The target is Proteasome assembly chaperone 3 from Araneoidea.

Target sequence: MKDIERWEMSSKTGKGIVCGRSTEINITEFRNKYFVIITDCGKIGSMVQVQIENSGSETICNPKVLFGIDKPEVLAVASSLAETCNFKKPVVFGLSLKLYSGSTVKEVTDLLIDIIGVEKST

Starting minibinder sequence: QETALEKIARFLLREIFSDGDADDEQAKRFLQILKKFIRMPGVSSEDIDRALDRVLEEVKKELQ

The predicted pose of the binder on its target:
Amino acid sequence: MKDIERWEMSSKTGKGIVCGRSTEINITEFRNKYFVIITDCGKIGSMVQVQIENSGSETICNPKVLFGIDKPEVLAVASSLAETCNFKKPVVFGLSLKLYSGSTVKEVTDLLIDIIGVEKST
Amino acid sequence: QETALEKIARFLLREIFSDGDADDEQAKRFLQILKKFIRMPGVSSEDIDRALDRVLEEVKKELQ
């Protein structure tokens, strides 16, 4: 009975090969935020929060490193993923990739989109 | 001396409990997900579970 009236946490996990590396992604949705884990080494190197702000016709992604490595490429990847996947709530990323290259970002984005289930009705 | 896993877990638990995002059972499920993705070489699964349980209870008490 109580379980019917509370927010139900949902979690999805997916795996793929990203630039030759076995990569695992988890997306956990809470009422007010998402947590997205992306790792190809079984660690979390950085925790990055992305706030998404809409002002008129513009969307602003405001990334902030909460823990770990604080480099421009980590922030850029987090912002790119949040923008491309069009998250409607703030997102906290747990990121650890061997390489933060453009091709890695593209392949991670594709894997994340597949896990989110951007499905089309048949 | 707090491990990286404990620091991350503490921060995330504060976030989800402060916002009313999760109850205890959901928080425990989330911590098991986090444990799966963060490797702790040389530390037993039981020791990790005890540490996460301790962090969970500490956060619950501080937010009461």
């Amino acid at each position: 009975m109580k379980d019917i009236e509370r927010w139900e946490m949902s979690s999805k996990t997916g795996k793929g090969i990203v630039c030759g590396r076995s990569t695992e992604i988890n997306i956990t949705e809470f009422r007010n935020k998402y947590f997205v884990i992306i790792t190809d080494c079984g660690k979390i190197g950085s925790m990055v929060q992305v706030q998404i702000e809409n002002s008129g016709s513009e969307t602003i992604c405001n990334p902030k490193v909460l823990f770990g490595i604080d480099k421009p490429e980590v922030l850029a990847v987090a912002s790119s993923l949040a923008e491309t996947c069009n998250f409607k709530k703030p997102v906290v990323f747990g990121l650890s990739l061997k390489l933060y290259s453009g091709s890695t970002v593209k392949e991670v984005t594709d894997l994340l989109i597949d896990i989110i289930g951007v499905e089309k009705s048949t | 001396q707090e491990t990286a896993l404990e620091k991350i877990a503490r921060f995330l638990l504060r976030e989800i409990f402060s916002d009313g995002d999760a109850d205890d059972e959901q928080a425990k499920r989330f911590l098991q997900i986090l444990k799966k993705f963060i490797r702790m070489p040389g530390v037993s699964s039981e020791d990790i579970d005890r540490a996460l349980d301790r962090v969970l209870e500490e956060v619950k008490k501080e937010l009461q």

Every structure and every effect on binding described here is a computed prediction, presumably a reasonable guess, but not a measurement.

## Step 1: An amide at position 21

What happens when D21N removes a negative charge from the loop after the binder's first helix?

Result: Predicted binding is unchanged. D21 lies against target F30, R31 and N32 and forms a salt bridge with K33. Asparagine loses that bridge but still hydrogen-bonds to the target backbone, while binder E15 pairs with K33, perhaps compensating. The starting design remains the reference, the best design so far, on which each next variant is built.

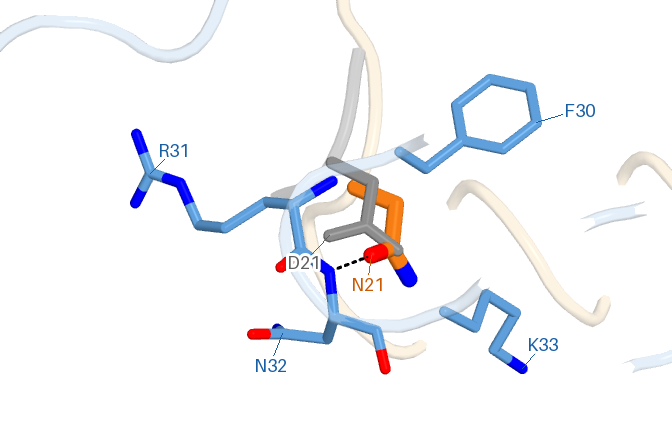
D21N beside target F30, R31, N32 and K33, with the old side chain gray, the new one orange and target residues blue. Each close-up shows one of several predicted models, with close polar atoms joined by dashes; some don't hold up in repeat predictions, and the text doesn't count them.

## Step 2: Alanine at position 21

What if D21A removes the polar group altogether?

Result: Predicted affinity holds steady. Alanine only grazes target R31, giving up the hydrogen bonds to N32 and the bridge to K33, which binder E15 again picks up. The aspartate's contacts appear dispensable.

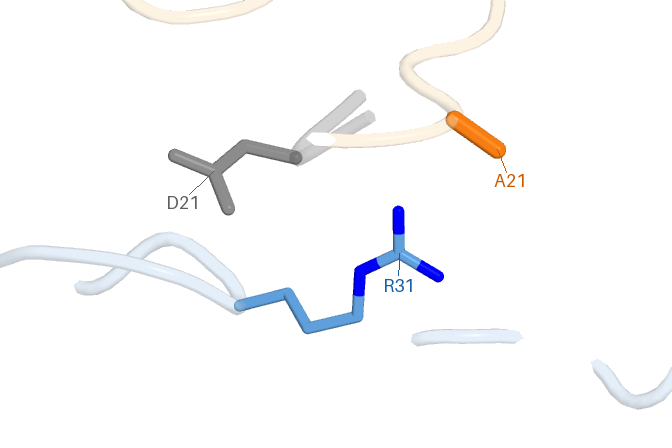
D21A near target R31, with the old binder laid onto the new pose.

## Step 3: Glutamine at position 21

Does a longer polar replacement, D21Q, make a difference?

Result: The variant is predicted to bind about as well as the reference. Glutamine keeps only the contact with target R31, further suggesting a tolerant position. D21 stays.

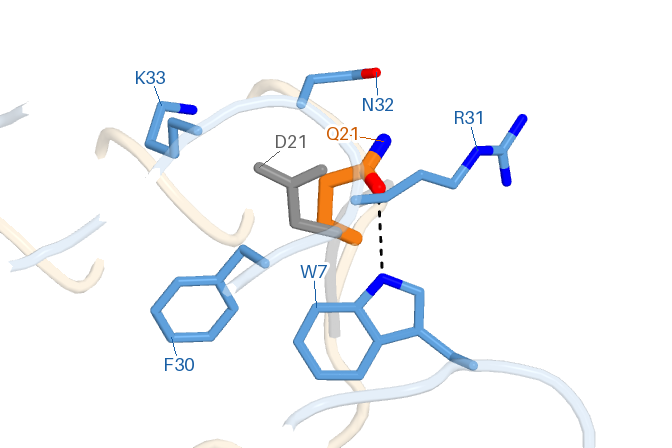
D21Q with target W7, F30, R31, N32 and K33.

## Step 4: Glutamate at position 20

How does G20E, at the end of the binder's first helix, fare?

Result: Predicted affinity increases. Glycine offers just a backbone hydrogen bond to target R31. Glutamate rests against target F30 and N32, hydrogen-bonds to the backbone of R31, N32 and K33, and forms a salt bridge with K33. Binder E15 also pairs with K33 and I16 reaches target F35, while D21 loses contacts. A long side chain may help seat this end of the helix, though its charge need not be the reason. G20E enters the reference.

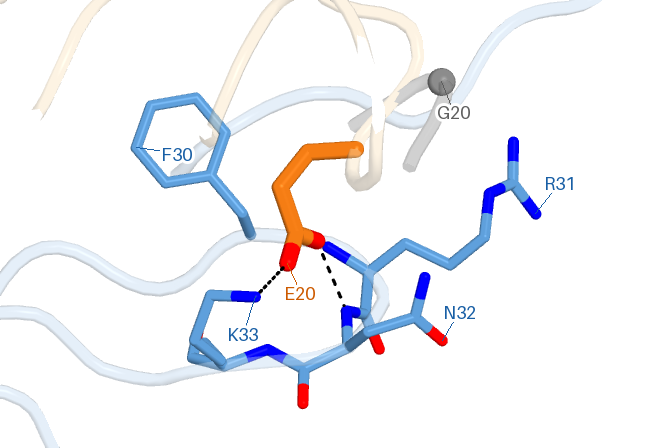
G20E beside target F30, R31, N32 and K33.

## Step 5: Leucine at position 15

What comes of trading charge for a hydrophobic side chain with E15L in the first helix?

Result: The replacement is predicted to improve binding. The salt bridge to target K33 gives way to contact with F35, on a target strand. Leucine plausibly suits this aromatic surface, and K33 still has binder D19 and E20 as partners. E15L is carried forward.

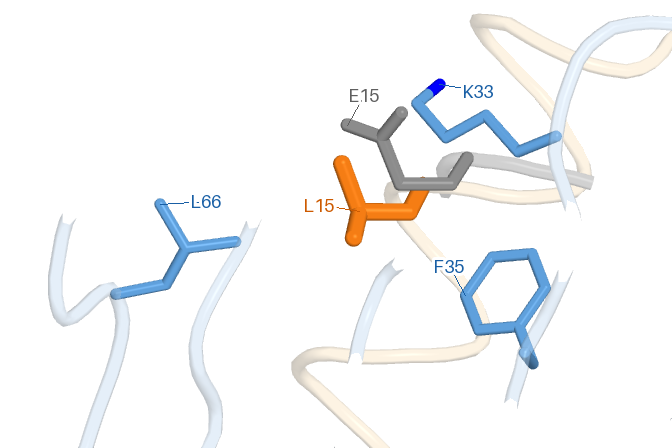
E15L with target K33, F35 and L66.

## Step 6: Positions 11 and 20

What do F11V and E20Y do together in the first helix?

Result: The pair underperforms in silico and is dropped. Binder F11 touches target L66, whereas the smaller valine finds no steady partner. Tyrosine merely brushes target R31, losing the glutamate's hydrogen bonds and salt bridge, although binder D21 regains some contacts. Either replacement could be responsible, or both.

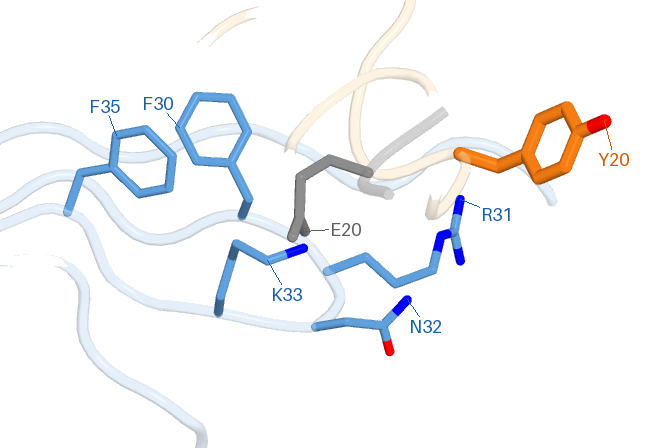
E20Y with target F30, R31, N32, K33 and F35.

## Step 7: Lysine at position 29

Does exchanging one positive residue for another, R29K, matter in the binder's second helix?

Result: Predicted binding stays about the same. Both side chains lie against target M9. The arginine's hydrogen bond to the M9 backbone disappears, so it probably contributes little. R29 is retained.

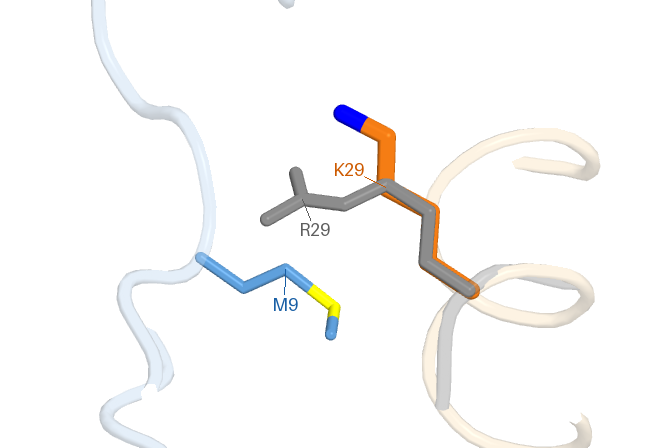
R29K beside target M9.

## Step 8: Proline at position 1

What about Q1P, at the binder's N-terminus?

Result: There is no appreciable change in predicted affinity. Neither residue makes steady contact with the target, and the reference keeps Q1.

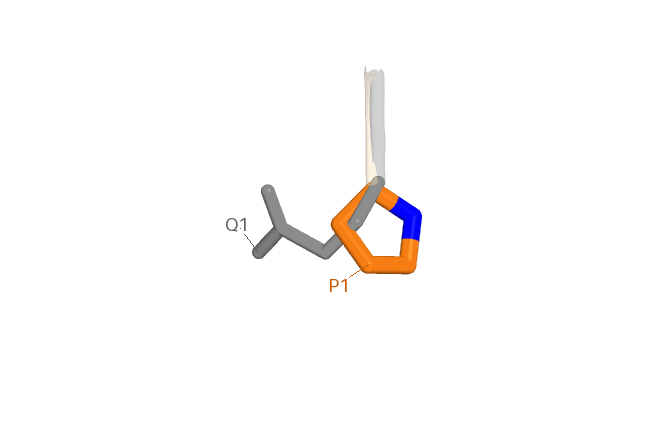
Q1P, with no target residue close enough to be drawn.

## Step 9: Histidine at position 38

How does the loop after the binder's second helix respond to I38H?

Result: The variant is predicted to bind better. Isoleucine touches only target I44; histidine keeps that contact, adds K43 and hydrogen-bonds to the I44 backbone. Binder R39 also gains a salt bridge with target E24 and a backbone hydrogen bond to K43. A ring that can both pack and hydrogen-bond seems to suit this target loop. I38H joins the reference.

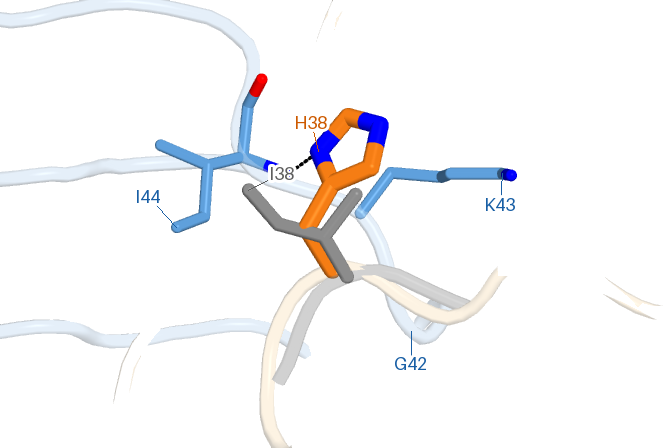
I38H with target G42, K43 and I44.

## Step 10: Positions 11 and 12

What follows when F11I and L12A shrink neighbouring side chains in the first helix?

Result: The pair outperforms the reference in silico, and both are kept. Where F11 reaches only target L66, I11 meets M47, L66 and F67. A12 largely gives up the leucine's contacts with target F35 and M47, while binder I8 gains M47. The helix may fit this hydrophobic patch more snugly, but neither replacement can be credited alone.

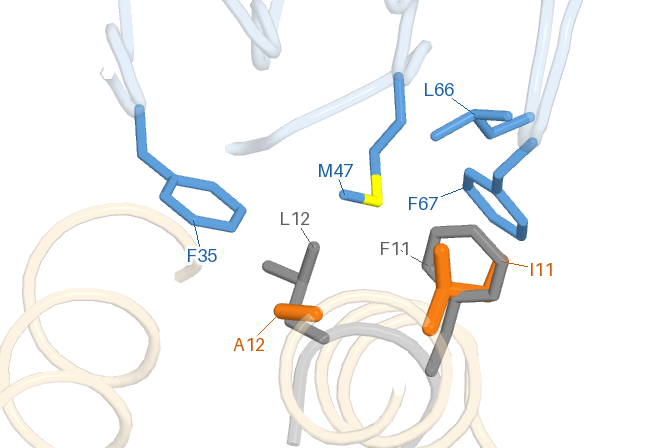
F11I and L12A with target F35, M47, L66 and F67.

## Step 11: Lysine at position 23

What does a charge reversal, D23K, do in the loop between the first and second helices?

Result: Predicted binding is essentially unaffected. The salt bridge from D23 to target R6 is lost, and lysine finds no lasting partner. Binder A22 gains contact with target F30, which may offset the loss, or the bridge may simply be worth little. D23 stays.

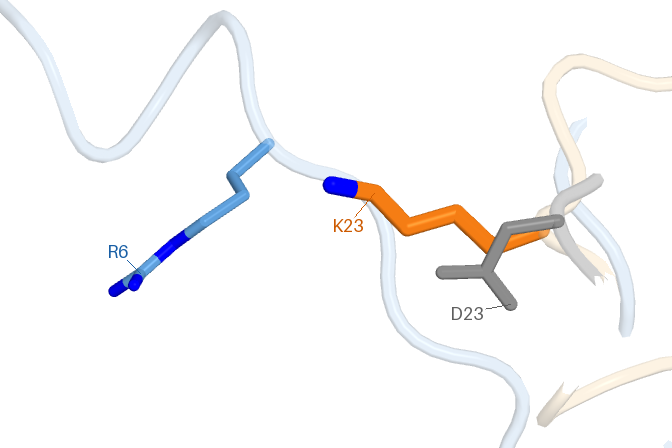
D23K near target R6.

## Step 12: Positions 7 and 30

How does the binder fare with K7E in its first helix and F30P in its second?

Result: Predicted affinity decreases sharply. In the reference, K7 lies against target F67, and binder F30 sits among target T28, F30 and F35. The variant cannot be placed reliably on the target, so its contacts are unknown. Proline removes an aromatic ring and tends to break helices, making it a likely cause, but K7E may contribute too. Neither is kept.

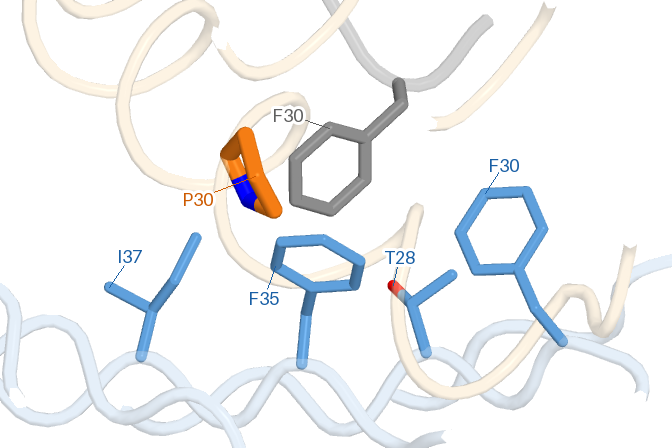
F30P with target T28, F30, F35 and I37, the variant laid onto the earlier design's pose.

## Step 13: Serine at position 37

What if F37S puts a small polar residue at the end of the second helix?

Result: The variant roughly matches the reference in silico. F37 spans target E24, I25, N26 and I37, while serine touches I37 and I44. Both make a backbone hydrogen bond with target K43. The contacts do not readily explain why losing the ring costs so little. F37 remains.

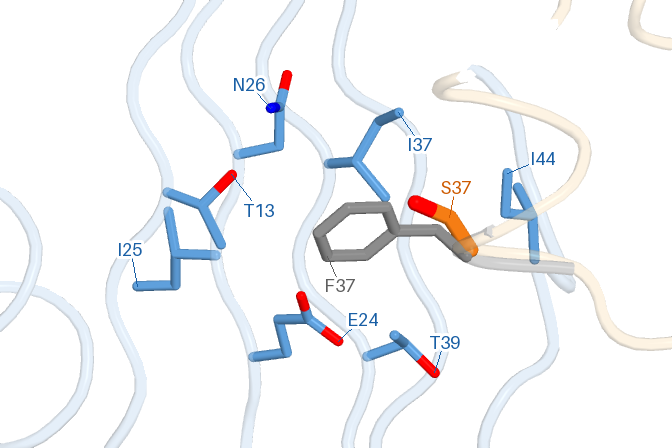
F37S with nearby target residues, including E24, I25, N26, I37 and I44.

## Step 14: Arginine at position 20

What does reversing the charge with E20R do?

Result: Predicted affinity is about the same. Arginine only skims target R31, losing the glutamate's hydrogen bonds and its bridge to K33. Meanwhile binder A12 gains target F35, and L15 gains V92 and a backbone hydrogen bond to K33. These may compensate, so a negative charge here does not appear essential. The reference keeps E20.

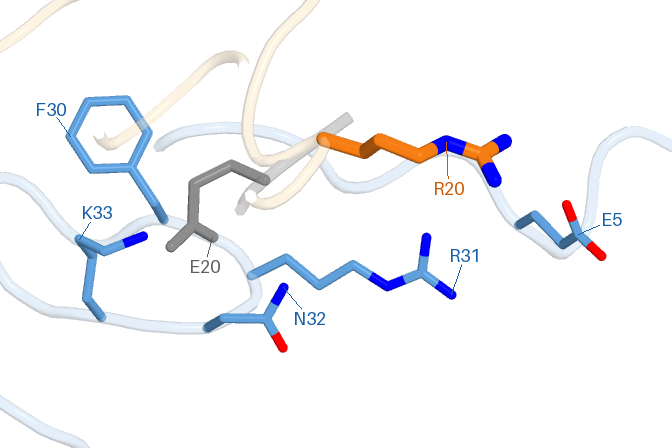
E20R with target E5, F30, R31, N32 and K33.

## Step 15: Arginine at position 26

Does adding a positive charge to the second helix with Q26R matter?

Result: Predicted binding is unchanged. Like glutamine, arginine hydrogen-bonds to the backbone of target W7 and rests against M9, apparently doing the same job. Q26 stays.

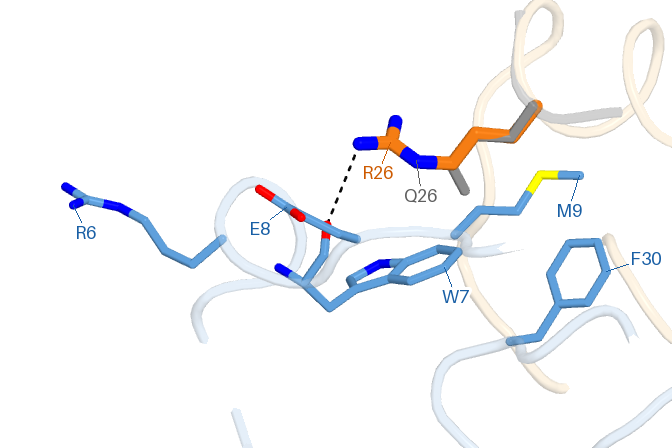
Q26R with target R6, W7, E8, M9 and F30.

## Step 16: Glutamate at position 29

And if R29E reverses a charge one helical turn along?

Result: The variant is predicted to bind neither better nor worse, and is not adopted. Glutamate touches target M9 as arginine does, suggesting that this contact is indifferent to charge.

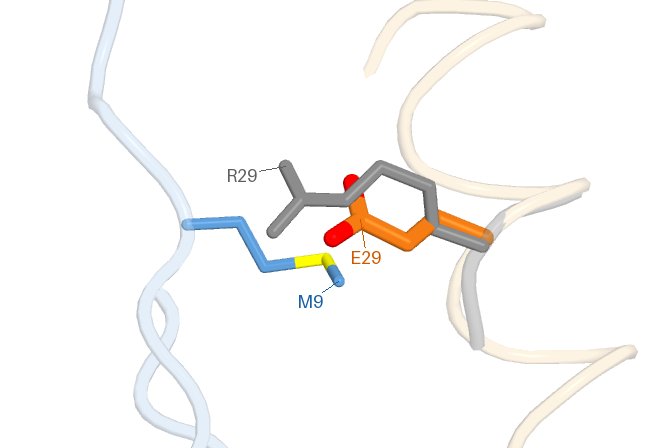
R29E beside target M9.

## Step 17: Isoleucine at position 34

What is the effect of moving a side-chain branch with L34I in the second helix?

Result: Computed affinity hardly moves. Both residues sit at the edge of contact with target I37 and I44, so their shape probably matters little. L34 is retained.

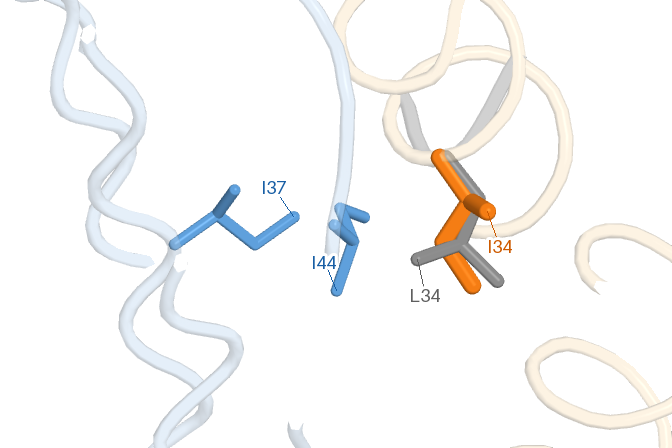
L34I near target I37 and I44.

## Step 18: Lysine at position 29 again

Does R29K behave differently now that the reference carries I11, A12 and H38?

Result: Predicted binding is again level with the reference. Lysine preserves the contact with target M9 and adds nothing new, and R29 stays.

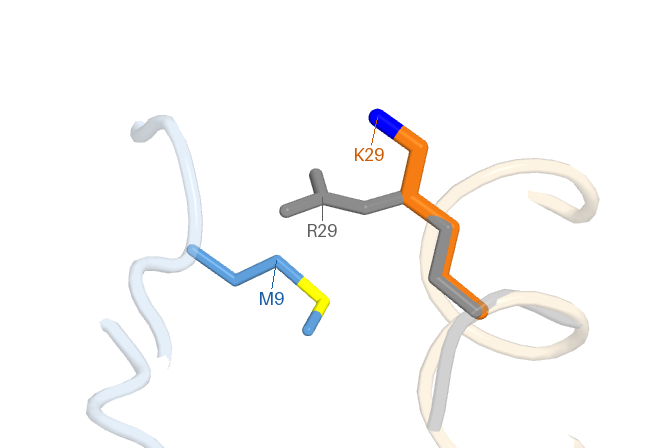
R29K next to target M9.

## Step 19: Tryptophan at position 29

What does a large aromatic replacement, R29W, bring?

Result: It performs on a par with the reference in silico and is not kept. Tryptophan also lies against target M9, and binder Q26 gains contact with target R6. Extra bulk seems to matter as little as charge here.

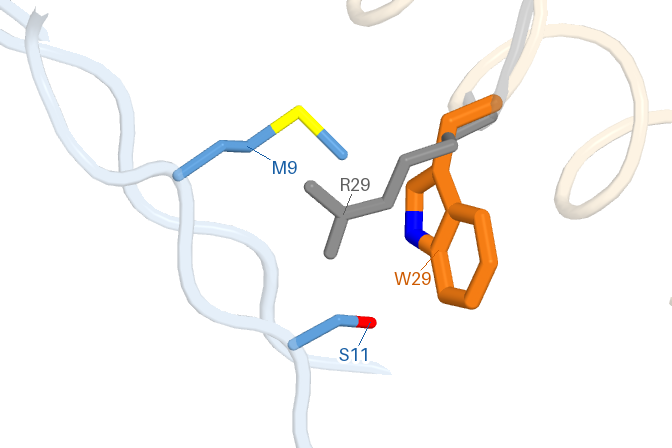
R29W with target M9 and S11.

## What the target wants

The best design overall is the reference from step 10. It carries F11I, L12A, E15L, G20E and I38H, and is predicted to bind far better than the start.

Final sequence: QETALEKIARIALRLIFSDEDADDEQAKRFLQILKKFHRMPGVSSEDIDRALDRVLEEVKKELQ

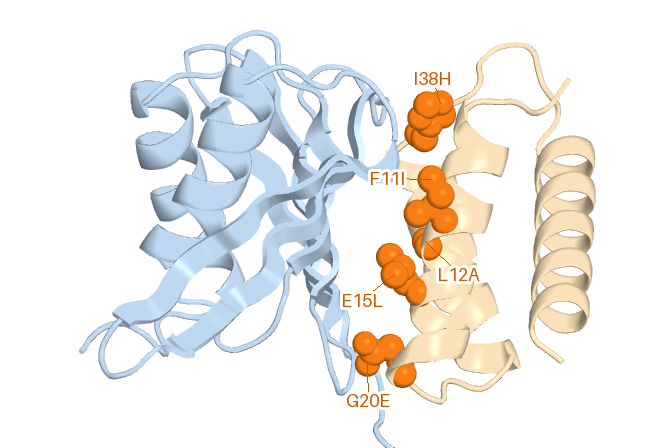
The final complex, with the target pale blue, the binder pale orange and side chains that differ from the start as orange spheres.

The predictions favor a hydrophobic face on the binder's first helix: I8 and I11 against the target patch around M47 and F67, and L15 and I16 against target F35. Leucine is preferred to glutamate at 15, and I11 with A12 to the bulkier original pair. In the second helix, binder F30 supplies an aromatic contact with target T28, F30 and F35.

At the target's loops, the predictions favor polar side chains with some reach. Glutamate at binder position 20 engages target R31 to K33, though arginine does about as well, and histidine at 38 hydrogen-bonds to the backbone of target I44. Binder positions 1, 21, 23, 26, 29, 34 and 37 tolerate the replacements tried, even where contacts are lost.

The combinations to avoid are F11V with E20Y and, above all, K7E with F30P, which puts proline into an interface helix and greatly reduces predicted binding.